# Side-chain changes in a minibinder against a nucleotidyl transferase domain

A phenylalanine on one of the target's helices marks a site that also takes in two strand aspartates and a largely hydrophobic stretch of loop and helix. The target is a polymerase nucleotidyl transferase domain-containing protein from candidate division WWE3 bacterium CG_4_10_14_0_2_um_filter_41_14.

Target sequence: MNERLNIDNTFIDEFCINKGIAYLGLFGSFARNEQTPTSDVDVLIDFDYPQSLFGLSRIKSALETQFGRPVDLVTRTSLKPTIKPYIEKDIQTLYEKR

Starting binder, 79 residues: MESRREIILRRAEIAQERAKDYFNFKEVDEEINSLRSFIERNAGDDDDDEDDEEFQEFLAALEVLEKQIRTLERILRRQ

A model of the two together, with the target as the first chain:
């Protein structure tokens, strides 16, 4: 059975605008369509302005409520350049500010 | 003798050190330093963690950092 993520584009757009999110993308098993019923949702995120770990915690919780399963956030801006290709090679963009 | 807050700070410092392999995390350094300063200011008689919402939010934020590290370790192991 293939567990698909139910993505509400209206929610995603409004949430990202309201939270100052510049980029939101899926990576990992959900991006490769290899997820199981127990897979966490791996999300790459970037912001218009630097966020504290507190802000990340609140955003993680809000996304978990929307997706109905655990979310693992990774902040794109702070990743070392040598790490970014491993995350971004399979990425599926959900939101990108123009 | 090591208080609960000192144990949490040591956990944060370990996470900060592990994060160096993956992140240029100036924000993490600033938050760890803020927690250290908070603990040092409150290293008096009592350790009242349950009534301190700032400390509880720090703990939740630390769990976010630890999870980021574990996620990246998992992804890189797959490569």
């Amino acid at each position: 059975m293939n567990e698909r993520l139910n993505i509400d584009n209206t929610f995603i757009d409004e949430f990202c605008i309201n939270k100052g999110i510049a980029y939101l993308g899926l990576f990992g098993s959900f991006a490769r369509n290899e997820q199981t019923p127990t897979s966490d949702v791996d999300v790459l995120i970037d912001f218009d302005y630097p966020q504290s770990l507190f802000g990340l915690s609140r955003i993680k919780s809000a996304l978990e409520t929307q997706f109905g399963r655990p979310v693992d956030l990774v902040t794109r801006t702070s990743l070392k350049p040598t790490i970014k290709p491993y995350i971004e090679k399979d990425i599926q963009t959900l939101y990108e500010k123009r | 003798m090591e208080s609960r807050r000192e144990i949490i700070l040591r956990r944060a410092e370990i996470a900060q050190e592990r994060a160096k392999d993956y992140f240029n995390f100036k924000e993490v350094d600033e938050e760890i330093n803020s927690l250290r300063s908070f603990i040092e200011r409150n290293a008096g008689d009592d350790d009242d963690d349950e009534d301190d919402e700032e400390f509880q939010e720090f703990l939740a934020a630390l769990e976010v950092l630890e999870k980021q590290i574990r996620t990246l370790e998992r992804i890189l192991r797959r490569q």

All structures and effects on binding are computed, resting on a prediction model's assessment of the interface rather than on measurement.

The binder meets the site mainly through helix 3, while helix 2 reaches target S78, L79 and K80. Each step changes the incumbent, the best design so far. Residues belong to the binder unless marked as the target's.

## Step 1: F to M at position 23, A to M at 60, T to Q at 71

These changes are disfavored by the calculation and dropped. In the incumbent, F23 rests on target S78 and L79, A60 grazes target S57, and T71 meets target F27 and hydrogen-bonds to target D72. The variant cannot be placed reliably, leaving the cause open.

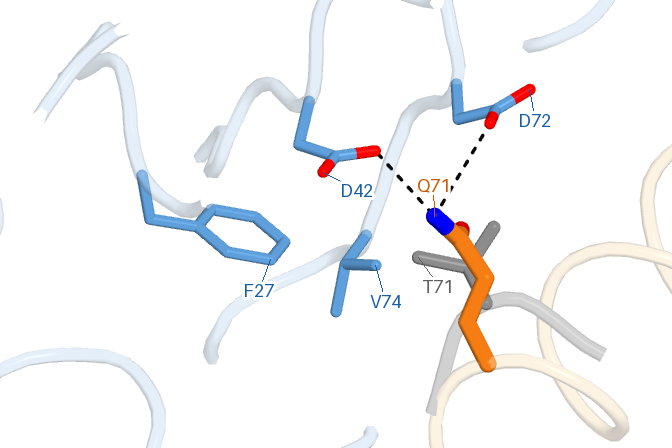
T to Q at position 71 (old side chain gray, new orange), with target F27, D42, D72 and V74 in blue. Each close-up shows one of several predicted models, with close polar atoms joined by dashes; only those that persist from model to model count as bonds in the text.

## Step 2: Y to L at position 22, V to I at 28, R to E at 78

Predicted binding is essentially unchanged, and the incumbent stays. L22 keeps the hydrogen bond to target K80, which uses only backbone atoms, while I28 loses a faint contact with target L53. E78 removes a like-charge pairing with target R32 but forfeits a salt bridge to target E34, possibly an even trade.

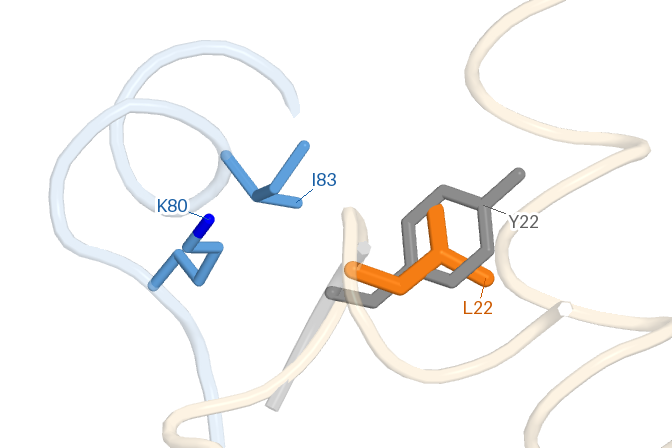
Y to L at position 22, with target K80 and I83.

## Step 3: L to R at position 9

This helix 1 change leaves predicted affinity about level and is not kept. Leucine has no stable target contact here, and arginine only brushes target F54.

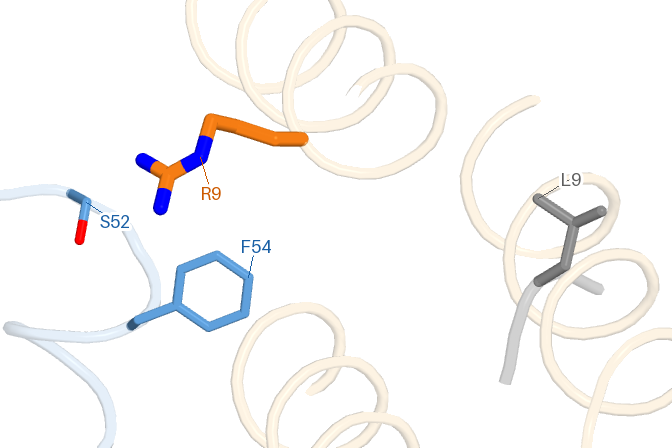
L to R at position 9, with target S52 and F54 and the old binder overlaid on the new pose.

## Step 4: K to R at position 67

The calculation shows no clear preference, so lysine stays. Both residues form salt bridges with target D40 and D72, suggesting that either positive side chain serves, though arginine also approaches the like-charged target K60.

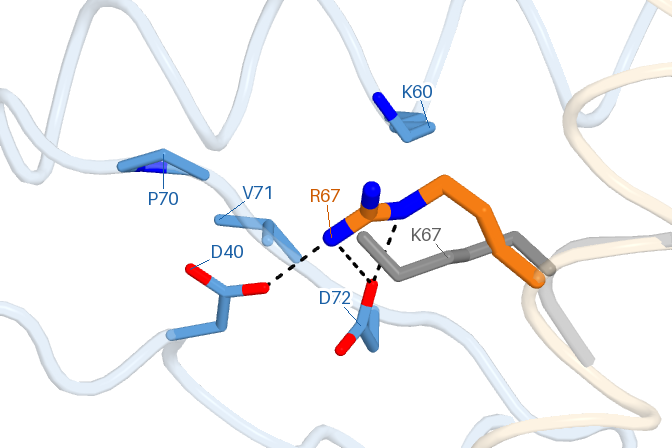
K to R at position 67, with target D40, K60 and D72.

## Step 5: F to Y at position 23

The modelled interaction is about as strong as before, and the change is set aside. Tyrosine preserves the packing against target S78 and L79 and adds hydrogen bonds to target T75, which may merely replace bonds to water.

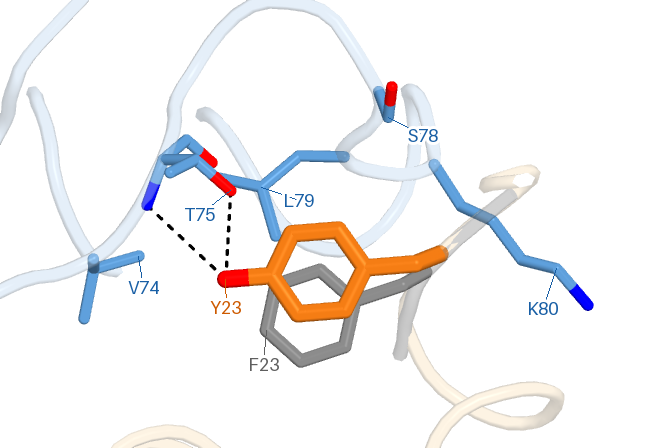
F to Y at position 23, with target T75, S78 and L79.

## Step 6: L to I at position 72

Predicted affinity is far higher, and this variant becomes the incumbent. Leucine lies against target V74, L79 and I87, whereas isoleucine meets target I83, and the binder shifts. Helix 1 now engages, with L9 on target F54 and Q16 on target L53. F23 leaves the target, and Y22 loses its backbone-to-backbone bond with target K80 while gaining a hydrogen bond to the backbone of target S78.

Isoleucine branches closer to the backbone than leucine. Its benefit probably comes from letting the whole binder settle differently.

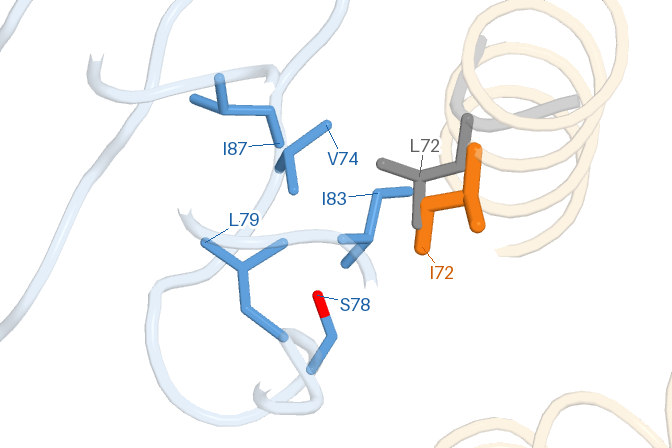
L to I at position 72, with target V74, L79, I83 and I87.

## Step 7: A to M at position 60, L to M at 65, I to L at 75

These helix 3 changes are predicted to weaken binding and are discarded. M60 gains packing against target F54 and S57, M65 loses target L53, and L75 exchanges target F27 and I83 for Y86. The binder also slips back toward its starting contacts: L9 and Q16 disengage, F23 returns, and Y22 resumes its original bond. This reversion may outweigh the local gains.

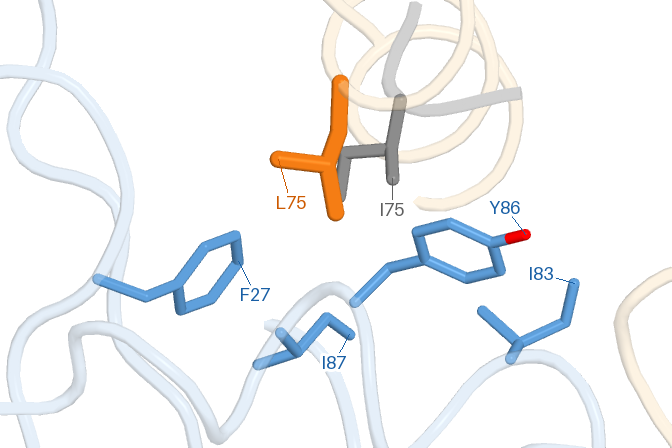
I to L at position 75, with target F27, I83, Y86 and I87.

## Step 8: E to L at position 57, F to L at 58, Q to N at 79

Predicted binding is reduced, so the incumbent stands. L57 still touches target F54, and N79 adds a hydrogen bond to target K89. However, L58 loses the contact that the larger F58 ring makes with target F54, which may contribute to another reversion.

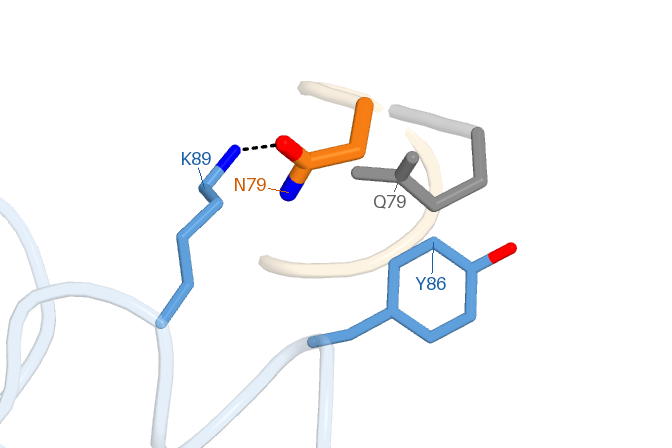
Q to N at position 79, with target Y86 and K89.

## Step 9: Q to L at position 16, K to Y at 67, Q to Y at 79

The modelled interaction gets weaker, and none of the three is kept. Y67 replaces a like-charge approach to target K60 with packing, and Y79 reaches target K89 as well as Y86. Yet L16 loses target L53 and L9 leaves target F54 as the pose shifts, plausibly the greater cost.

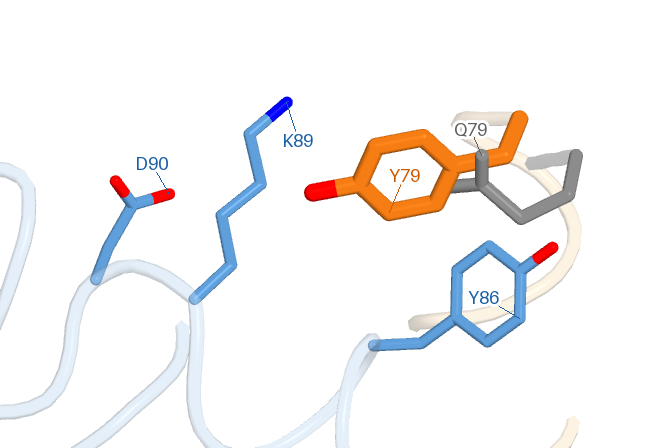
Q to Y at position 79, with target Y86, K89 and D90.

## Step 10: L to E at position 9, A to K at 61, Q to H at 68

The calculation strongly disfavors this set, which is dropped. In the incumbent, L9 and A61 cover target F54 and L53, and Q68 hydrogen-bonds to target T75. Two charges would likely suit that hydrophobic patch poorly, but no dependable pose is available to confirm this.

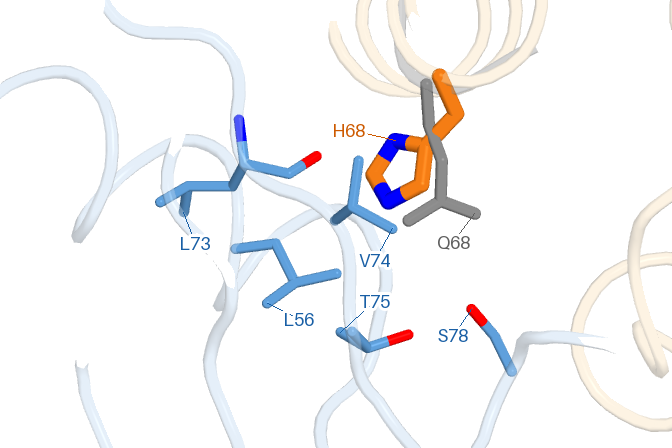
Q to H at position 68, with target L73, V74 and T75.

## Step 11: V to Y at position 64

Predicted affinity is far lower, so valine remains. Valine fits against target L56 and S57. Tyrosine reaches target L53, L56, K60 and L73 and hydrogen-bonds to the backbone of the last, but helix 1 disengages. The ring appears too bulky for the incumbent's pose.

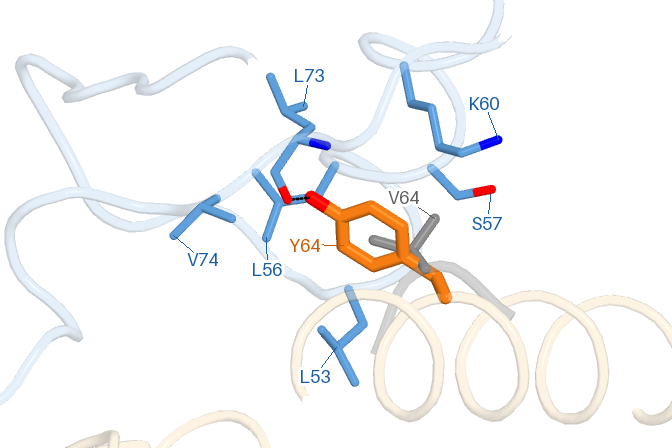
V to Y at position 64, with target L53, L56, K60 and L73.

## Step 12: A to N at position 60, Q to M at 68, T to D at 71

Predicted binding is sharply reduced, and the changes are rejected. N60, like alanine, only skims target S57. M68 keeps target V74 but loses both hydrogen bonds to target T75. D71 gives up packing against target F27 and V74 and puts a negative charge beside target D42 and D72. Lost bonds and repulsion could both contribute, and the helix 1 contacts also disappear.

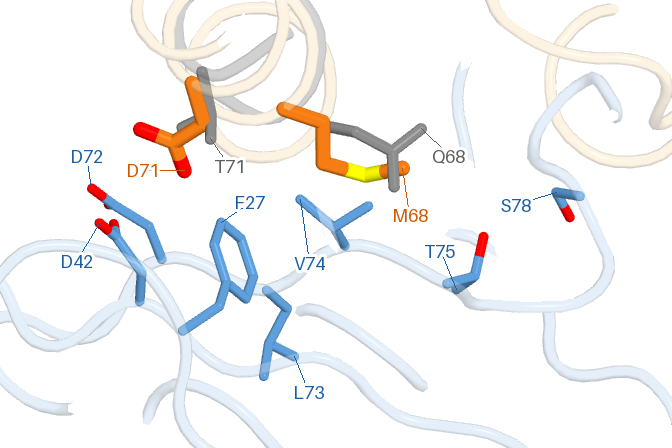
T to D at position 71 and Q to M at 68, with target F27, D42, D72, V74 and T75.

## Step 13: V to I at position 28

This helix 2 change is disfavored by the calculation and not retained. Neither residue holds a target contact, so local interactions do not explain the result. The pose reverts, which suggests an indirect effect through the binder's own packing.

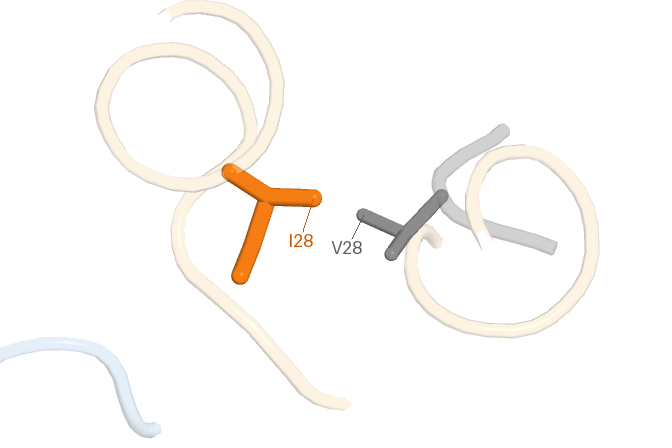
V to I at position 28, with the old binder overlaid on the new pose and no target residue near enough to draw.

## Step 14: T to I at position 71

The change is predicted to weaken binding, and threonine stays. Isoleucine keeps target F27 and V74 but also presses against the charged target D72. Nonpolar bulk there may prompt the accompanying shift and loss of helix 1 contacts.

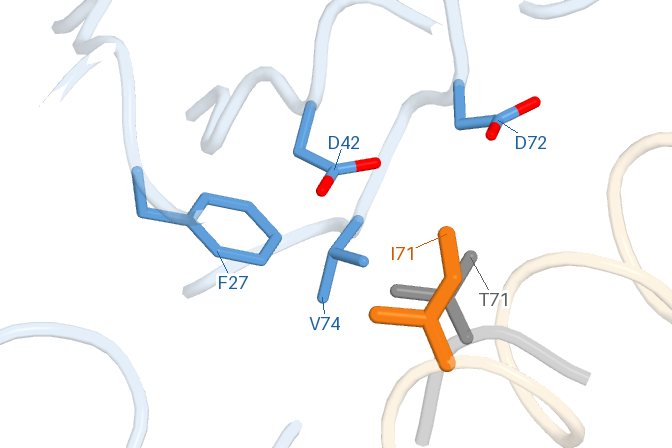
T to I at position 71, with target F27, D72 and V74.

## Step 15: F to D at position 23, F to Y at 55, I to Y at 75

Predicted binding is improved, and all three changes enter the incumbent. Y75 keeps target F27 and I87 and exchanges target I83 for Y86, placing its ring against two aromatic partners. K67 also gains packing against target D72. Positions 23 and 55 have no stable target contact before or after, so Y75 offers the most visible explanation, although its effect is not isolated.

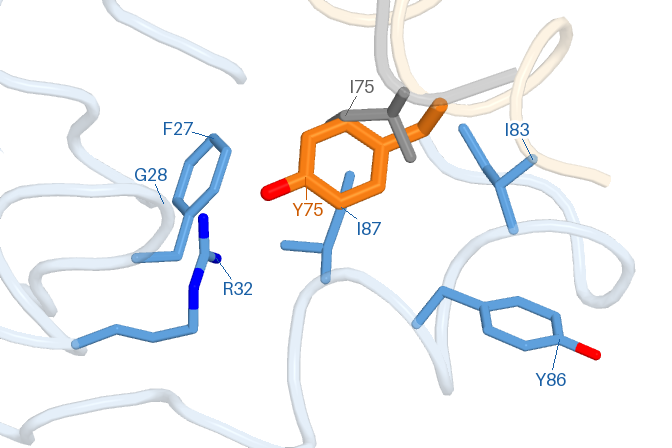
I to Y at position 75, with target F27, I83, Y86 and I87.

## Step 16: Q to E at position 16, Q to N at 68, R to P at 74

The modelled interaction gets much weaker, and the set is discarded. E16 still touches target L53. The shorter N68 loses target V74 and T75, bonding to the backbone of target L73 instead. P74 removes the salt bridge to target D42 and may distort helix 3, since proline lacks the backbone hydrogen that helical bonding needs.

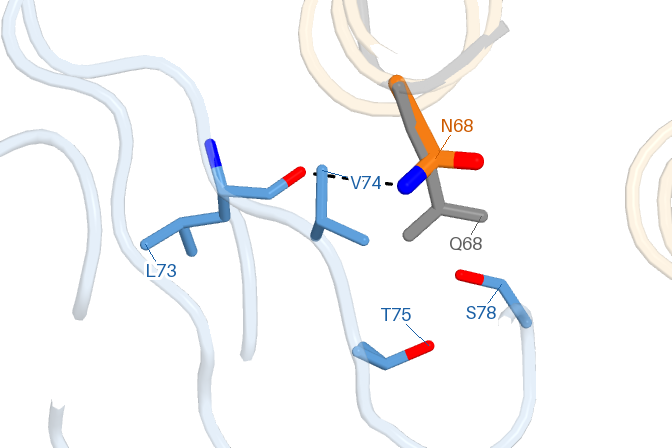
Q to N at position 68, with target L73, V74 and T75.

## Step 17: K to R at position 67

Predicted affinity is about the same, and the incumbent is retained. Arginine keeps lysine's salt bridge to target D40 and adds one to target D72, with no evident benefit.

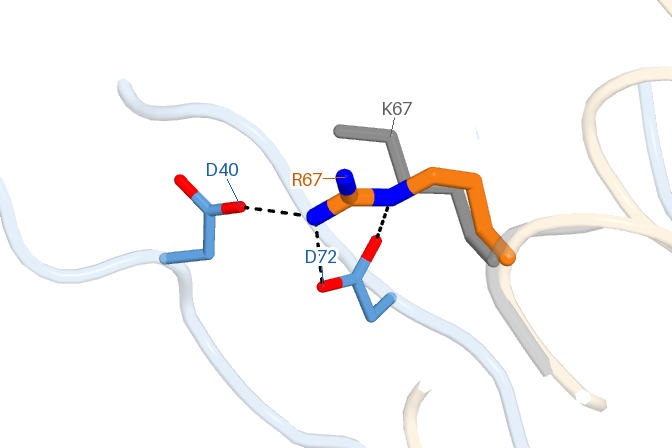
K to R at position 67, with target D40 and D72.

## The final design and what the target favors

The best design is that of step 15, with predicted binding far stronger than at the start. It carries L to I at position 72, F to D at 23, F to Y at 55 and I to Y at 75.

Final sequence: MESRREIILRRAEIAQERAKDYDNFKEVDEEINSLRSFIERNAGDDDDDEDDEEYQEFLAALEVLEKQIRTIERYLRRQ

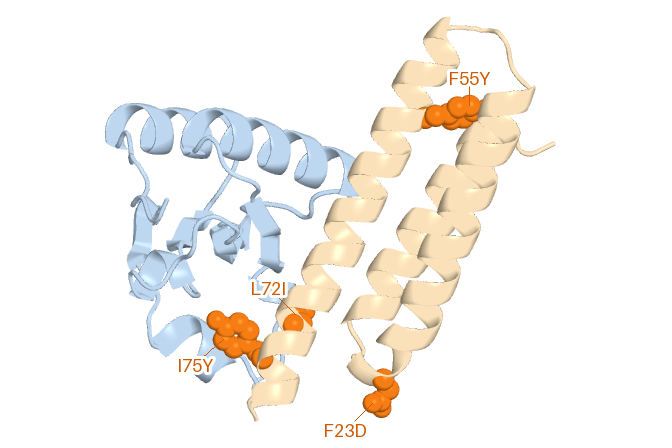
The final complex, with the target pale blue, the binder pale orange and side chains that differ from the start as orange spheres.

The predictions favor a binder that covers target L53 and F54 from two helices, using L9 and Q16 alongside F58, a small A61 and L65. Isoleucine at 72, against target I83, supports this pose, as do a compact valine at 64 and threonine at 71. Either lysine or arginine at 67 serves beside target D40 and D72. Evidence from combined changes also favors glutamine at 68 for the backbone of target T75, arginine at 74 for target D42, and tyrosine at 75 against target F27, Y86 and I87.

The calculation disfavors added bulk at 64 and 71 and, in this pose, isoleucine at 28. Less directly, it argues against charges facing target L53 and F54, an acid beside the target aspartates, and proline in helix 3. Extra local contacts bring no predicted gain when helix 1 loses its hold.